A methionine, its greasy side chain offered up by a short helix, marked one side of this site on a bacterial cupin. Nearby lay a proline-bearing loop and strands mixing charged and nonpolar residues. All structures here were modelled, so every effect on binding is a prediction rather than a measurement.

The target was: MSTVMKKSFDNPDEVRAPDKANVSVCDLGGIAAAKLVLQPGWSWETCVKPMVGGESCQAKHVGTVISGQMAAKHNDGTEQVFGPGDVYVIEPGHNGWVVGNEEVIAFEFNSTAAQTYAKTD

The starting design, an 89-residue helical minibinder, was: SEEAFKNFYKAFKRLERAARSGSDIFRELEKEFKKFRDGGGSLRRLSRRFAKAYLRLIRYVQKNYPDDKDVQRALKEAMKAFREFWRFL

The predicted pose of the binder on its target:
């Protein structure tokens, strides 16, 4: 494994293109990086929940918005809107959606190990 | 991951068996599993076609087996396995 590793979202390891979304994934050896492209009208509740079930998204998100605006609301009632240049942490137990009529581009960085540990005990 | 994909495929097959259906809905999703597996170069792609076939299967099972507890349990397990496979949204 290289001690200085590079990948490009122009040549991703995986692409996921469900309704209103395109997610490009680069695997960096224990850390996954994702480029999210979300269309107007996208929300977790309408575009993801039908596929995965559950009342809310249980993923943790750490990332930044490059363009467009999106929002997240946690089950505890906290809500924020994110726009270009904002960095965010969204804890498990939330819904999210695109705000307005512009495409959202965001980058997220999640440890593969952290994703696994979210389900222990 | 490859383990999560394998688990999702197994959950799909359990759902197919529980439903005891010869419907084209199951065959269409099977084709998409094969495409995903057979695309095993450096790029794995979960296409809109895969997602659409999967959603059609979910709707079919909910419509045709609303009160079948065994089929509904198998559907929930498949959705849970898909969530593990999907992980970014």

The binder's third and fourth helices gathered around that methionine, target Met51, while its tail rested on the strands. Each variant was made from the best design so far.

## F82R

Versus the starting design, F82R was predicted to bind far worse. Binder Phe82, in the fourth helix, had rested against target Met51 and Val52. With arginine, no reliable complex emerged, perhaps because a charge was costly to bury there.

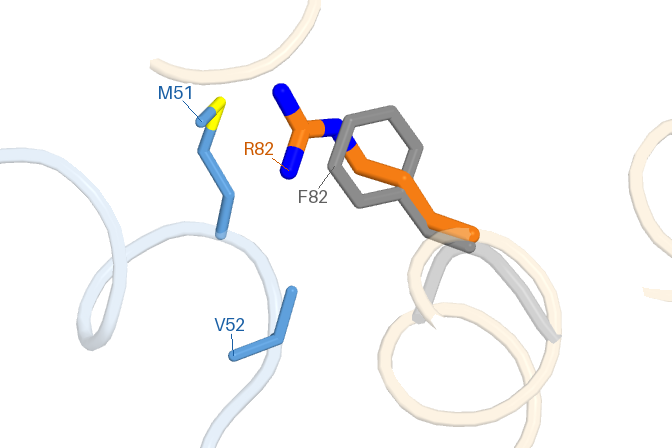
F82R overlaid on the earlier pose beside target Met51 and Val52, with the old side chain gray, the new one orange and target residues blue. Throughout, dashed lines are the polar contacts of just the one model drawn; the description keeps to bonds found in a majority of the models.

## F82W

F82W: a much worse binder, by prediction. Tryptophan kept the aromatic character that had faced target Met51 and Val52, yet the binder could not be placed with confidence. The larger ring may not have fitted.

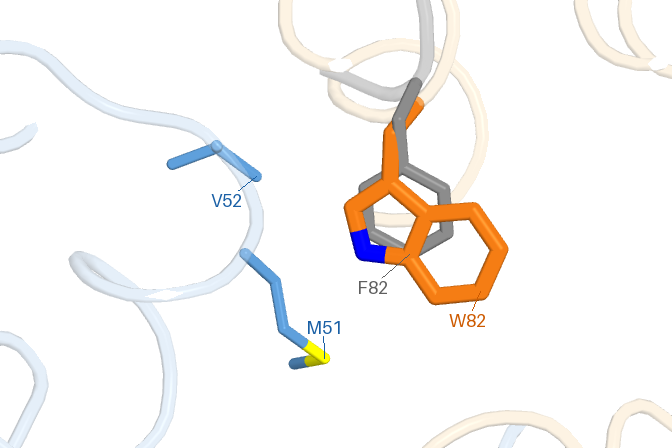
F82W beside target Met51 and Val52.

## Y54L

Variant Y54L, assessed against the target, showed a large loss in computed affinity. Binder Tyr54, in the third helix, had leaned on target Met51 and hydrogen-bonded to its backbone. Leucine lacks both ring and hydroxyl, and with no dependable pose, the two losses could not be told apart.

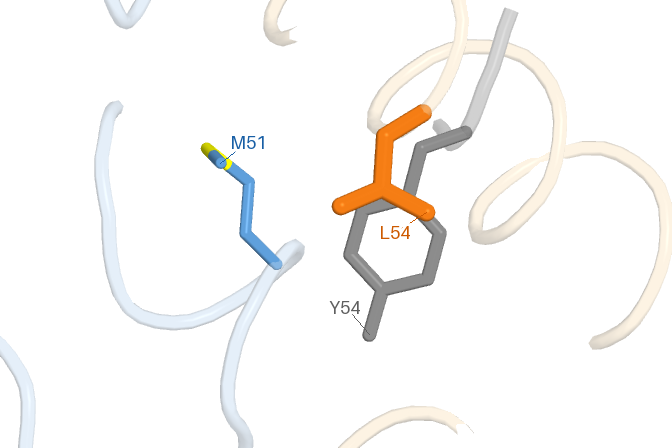
Y54L beside target Met51.

## F82L, F85D and F88E

The F82L, F85D, F88E variant was expected to bind less avidly than the starting design. Binder Leu82 kept target Val52 but lost Met51, while Asp85 gained a backbone hydrogen bond to target Arg16. In the tail, Phe88 had covered target Val25, Ala32 and Ala34; glutamate instead touched target Gln115 and approached the like-charged Glu14. Binder Ala51 also left target Pro18. Trading nonpolar packing for repulsion plausibly hurt, though no mutation was isolated.

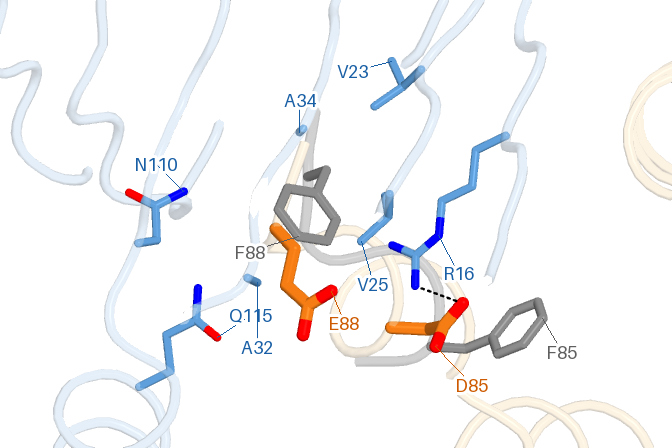
F88E and F85D with target Arg16, Val25, Ala32, Ala34 and Gln115.

## S47E

Against the starting design, S47E bound worse in the model. Binder Ser47, in the third helix, had only grazed target Ala17. Glutamate met target Val15 and formed a salt bridge with Arg16, but binder Ala51 came off target Pro18. The new charge pair apparently did not repay the disturbance.

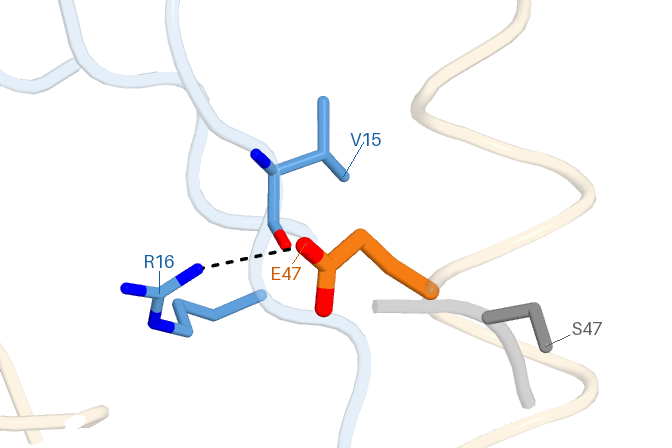
S47E with target Val15 and Arg16.

## Y54M, M79L and E84T

Y54M with M79L and E84T: a far worse predicted binder. Binder Tyr54 had held target Met51, and binder Met79 had touched target Val52, whereas Glu84 had no lasting partner. No trustworthy pose remained. Losing the ring at 54 would fit the Y54L result, but the other mutations may have contributed.

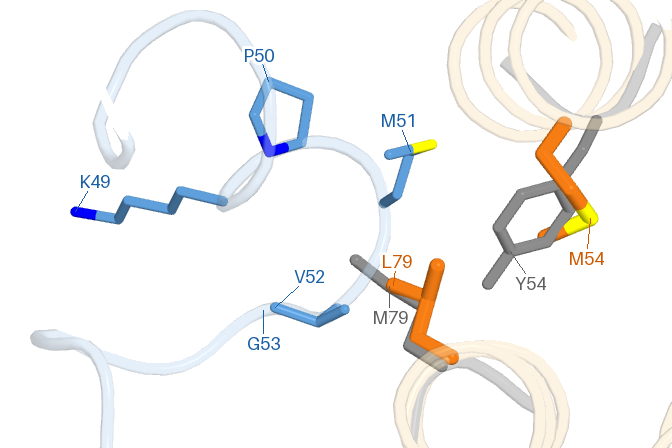
M79L and Y54M overlaid on the earlier pose, along target Lys49 through Gly53.

## R44E

Variant R44E brought a gain in predicted affinity. Binder Arg44, early in the third helix, had made backbone-to-backbone hydrogen bonds with target Asp13 and Val15. Glutamate bonded instead to target Asn22, while binder Leu55 slipped off target Met51. A carboxylate is a good hydrogen-bond acceptor for asparagine, which may have favored this seating. R44E was carried forward.

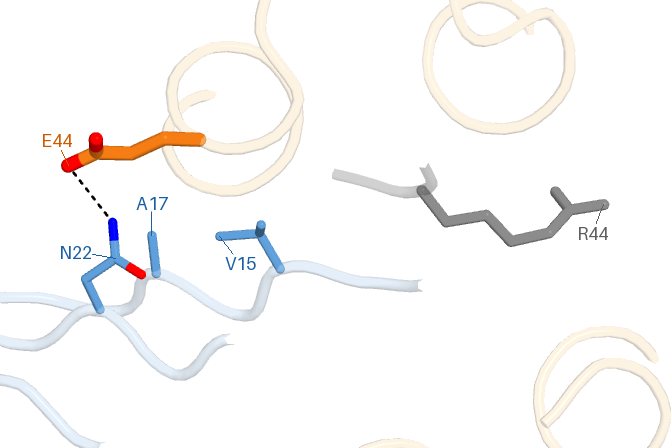
R44E with target Val15, Ala17 and Asn22, the old binder overlaid on the new pose.

## I58V, E77A and W86L

The I58V, E77A, W86L variant was predicted to bind far less avidly than the best design so far. Binder Ile58 had touched target Met51, and Trp86 in the tail had lain against target Arg16 and Pro18; binder Glu77 had no regular contact. Shrinking two nonpolar side chains together may have removed too much packing, but there was no convincing pose to confirm it.

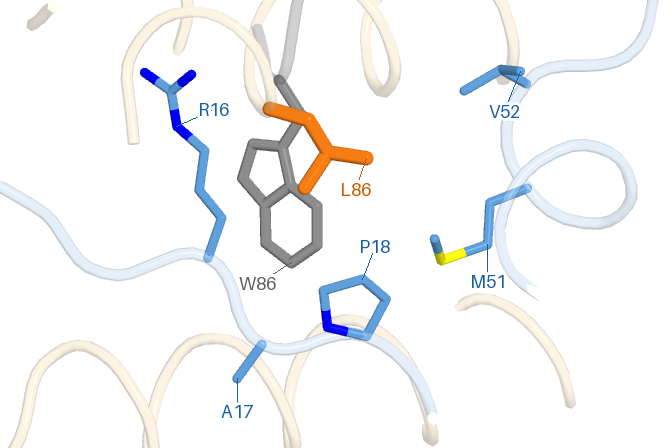
W86L overlaid on the earlier pose, with target Arg16, Ala17, Pro18, Met51 and Val52.

## E44V, Y54M and I58V

Versus the best design so far, E44V with Y54M and I58V was computed to bind far worse. The binder lost the side chain bonded to target Asn22 and altered two that met target Met51, and its placement became uncertain. Any of the three could have been responsible.

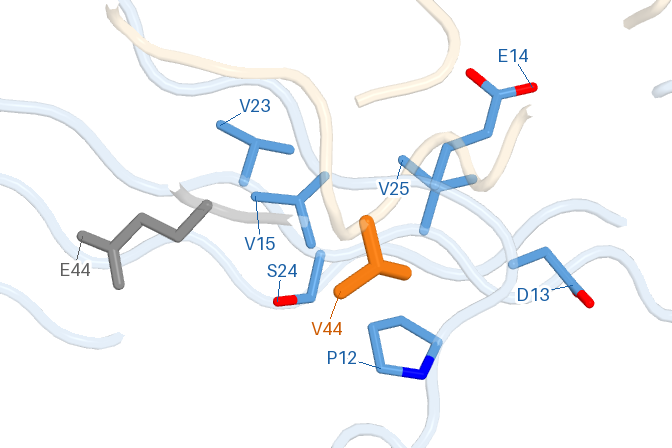
E44V overlaid on the earlier pose, near target Pro12 through Val15 and Val23 through Val25.

## A51S

A51S: essentially no change in predicted binding. Binder Ala51 had sat against target Pro18, whereas serine only brushed target Ala17, Pro18 and Met51. Either small side chain seemed acceptable, and alanine stayed.

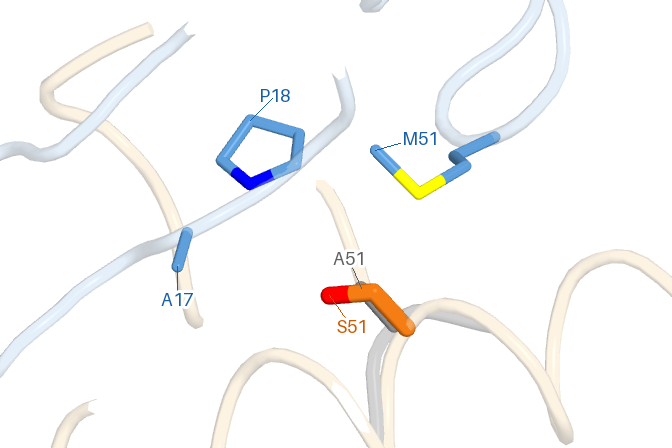
A51S with target Ala17, Pro18 and Met51.

## L43F

Variant L43F, modelled against the target, lost affinity. Binder Leu43, in the third helix, had nestled against target Val15, which phenylalanine scarcely touched. Binder Leu55 regained target Met51, but that did not compensate. The rigid ring may have suited this strand poorly.

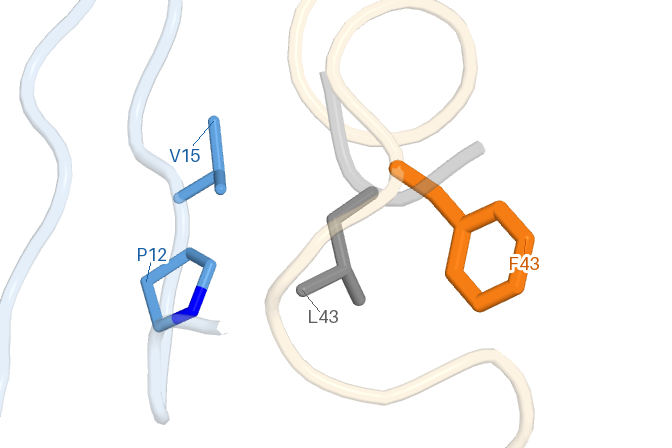
L43F with target Pro12 and Val15.

## S1M, L55K and L89M

The S1M, L55K, L89M variant was expected to bind less avidly than the best design so far. Binder position 1 lost a faint touch on target Glu14. Lys55 exchanged leucine's contact with target Pro50 for one with Met51 and a salt bridge to Asp19. Binder Met89, like leucine, met target Pro18, Val23 and Val48 and kept a backbone hydrogen bond to Trp44. These contacts did not explain the decline.

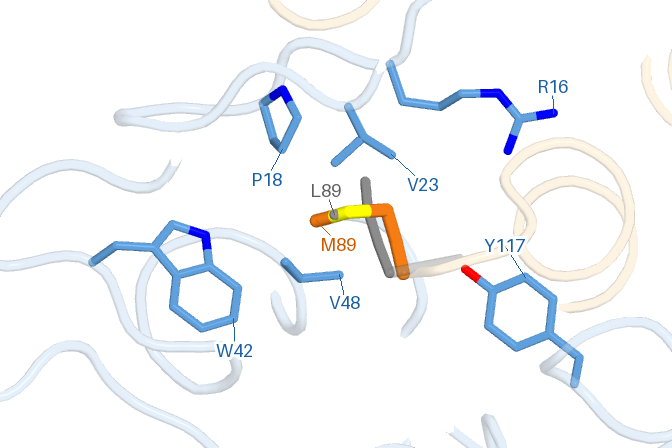
L89M with target Pro18, Val23, Trp42 and Val48.

## A4E, Y54F and E84Q

Compared with the best design so far, A4E with Y54F and E84Q bound about equally well in the model. Binder positions 4 and 84 had no stable target contacts before or after. Phe54 lost the hydrogen bond to target Met51 and only skimmed it, while binder Leu55 and Trp86 picked up target Met51 and Ala17, respectively. Set beside Y54L, this suggested that the ring mattered more than the hydroxyl. None of these mutations was kept.

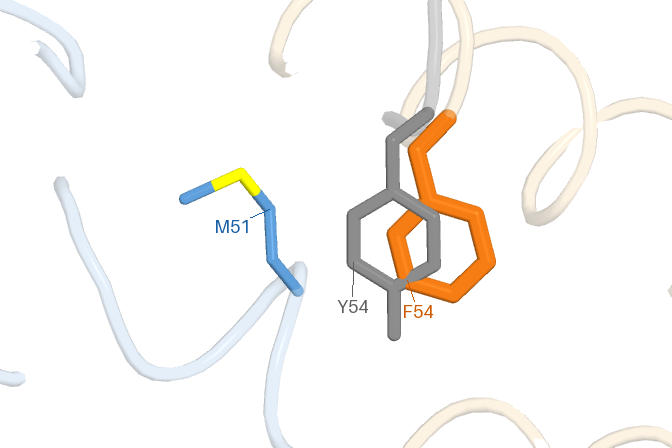
Y54F beside target Met51.

## L89S

L89S: a worse binder, as computed. The binder's last residue gave up its packing with target Pro18, Val23 and Val48 and its backbone bond to Trp44. Neighboring Phe88 lost target Ala34, although binder Trp86 gained a backbone bond to target Arg16. Serine was probably too small and polar to anchor the tail.

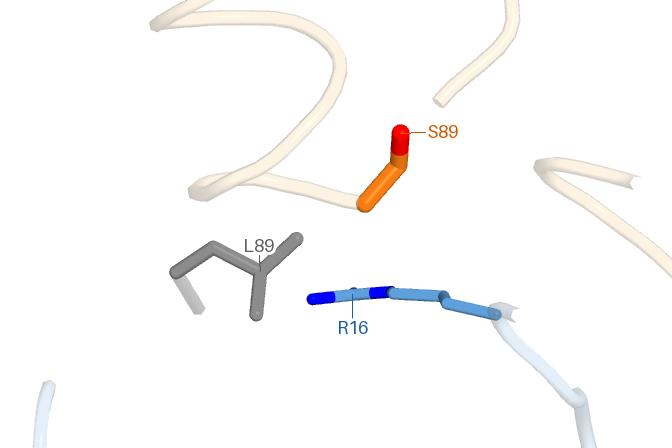
L89S with target Arg16, the old binder overlaid on the new pose.

## F85Q

Variant F85Q showed a gain in modelled affinity. At the end of the binder's fourth helix, both residues made a backbone hydrogen bond to target Arg16. The differences lay elsewhere: binder Phe36 reached target Arg16, binder Leu55 recovered target Met51, and binder Arg87 formed a salt bridge with target Asp27. Removing the ring may have let the surroundings settle closer. F85Q was carried forward alongside R44E.

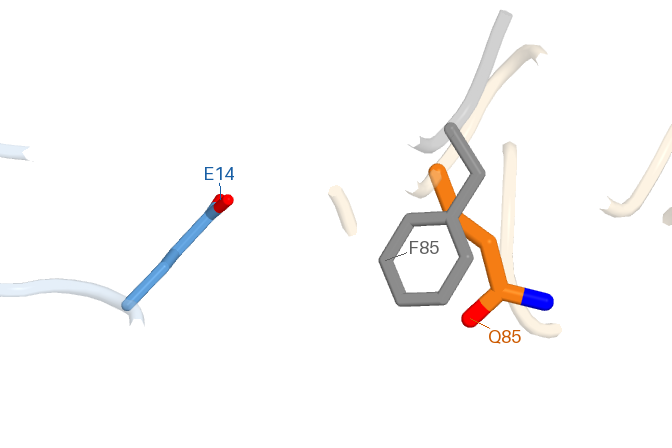
F85Q with target Glu14.

## R17K, L43E and W86L

The R17K, L43E, W86L variant was predicted to bind more avidly than the best design so far, and all three mutations were kept. Binder position 17 remained without a steady partner, and Glu43 preserved the packing on target Val15, presumably through its methylene groups. Binder Trp86 had by then spanned target Arg16, Ala17, Pro18 and Met51; leucine retained only Pro18.

Elsewhere, binder Ser47 settled on target Ala17, Gln85 added a hydrogen bond to target Arg16, and Leu89 moved from target Val48 to Trp42, while binder Phe82 lost target Val52. No single mutation could take the credit, but W86L, earlier part of a large predicted loss, was evidently tolerated in this setting.

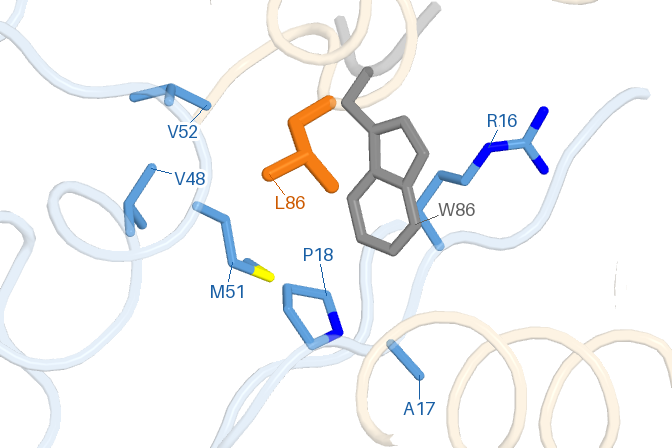
W86L with target Arg16, Ala17, Pro18, Val48, Met51 and Val52.

## The design and its target

The overall best design carried R17K, L43E, R44E, F85Q and W86L, and was predicted to bind far better than the start, with a confidently modelled interface.

Its sequence was: SEEAFKNFYKAFKRLEKAARSGSDIFRELEKEFKKFRDGGGSEERLSRRFAKAYLRLIRYVQKNYPDDKDVQRALKEAMKAFREQLRFL

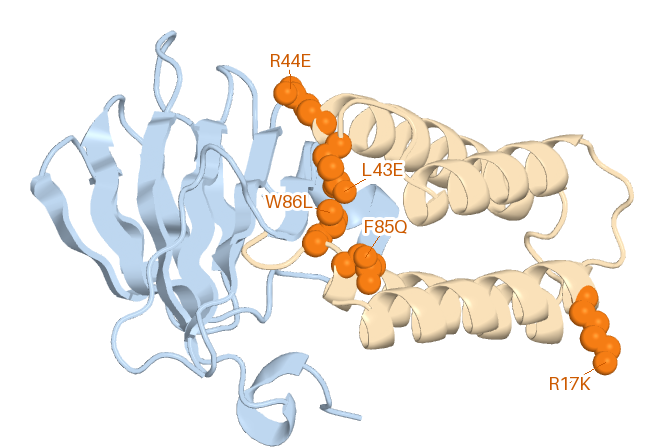
The whole final complex, with the target pale blue, the binder pale orange and side chains that differ from the start as orange spheres.

The predictions favored a nonpolar collar around target Met51 and Val52: phenylalanine at binder position 82 and an aromatic ring at 54, accompanied by Leu55, Ile58 and Met79, which were never changed alone. They also favored a hydrophobic tail, with Phe88 over target Val25, Ala32 and Ala34, and binder Leu89 against target Pro18, Val23 and Trp42.

Along target Val15 to Asn22, the preferred binder residues were hydrogen-bonding ones: Glu44 for target Asn22 and Gln85 for target Arg16, with the unchanged binder Arg48 holding the target's backbone. Binder position 51 accepted alanine or serine, and 43 accepted leucine or glutamate. The predictions argued against arginine or tryptophan at 82, losing the ring at 54, phenylalanine at 43, and polar replacements at 89 and probably 88. They also gave no reason to pursue a salt bridge at the expense of existing packing.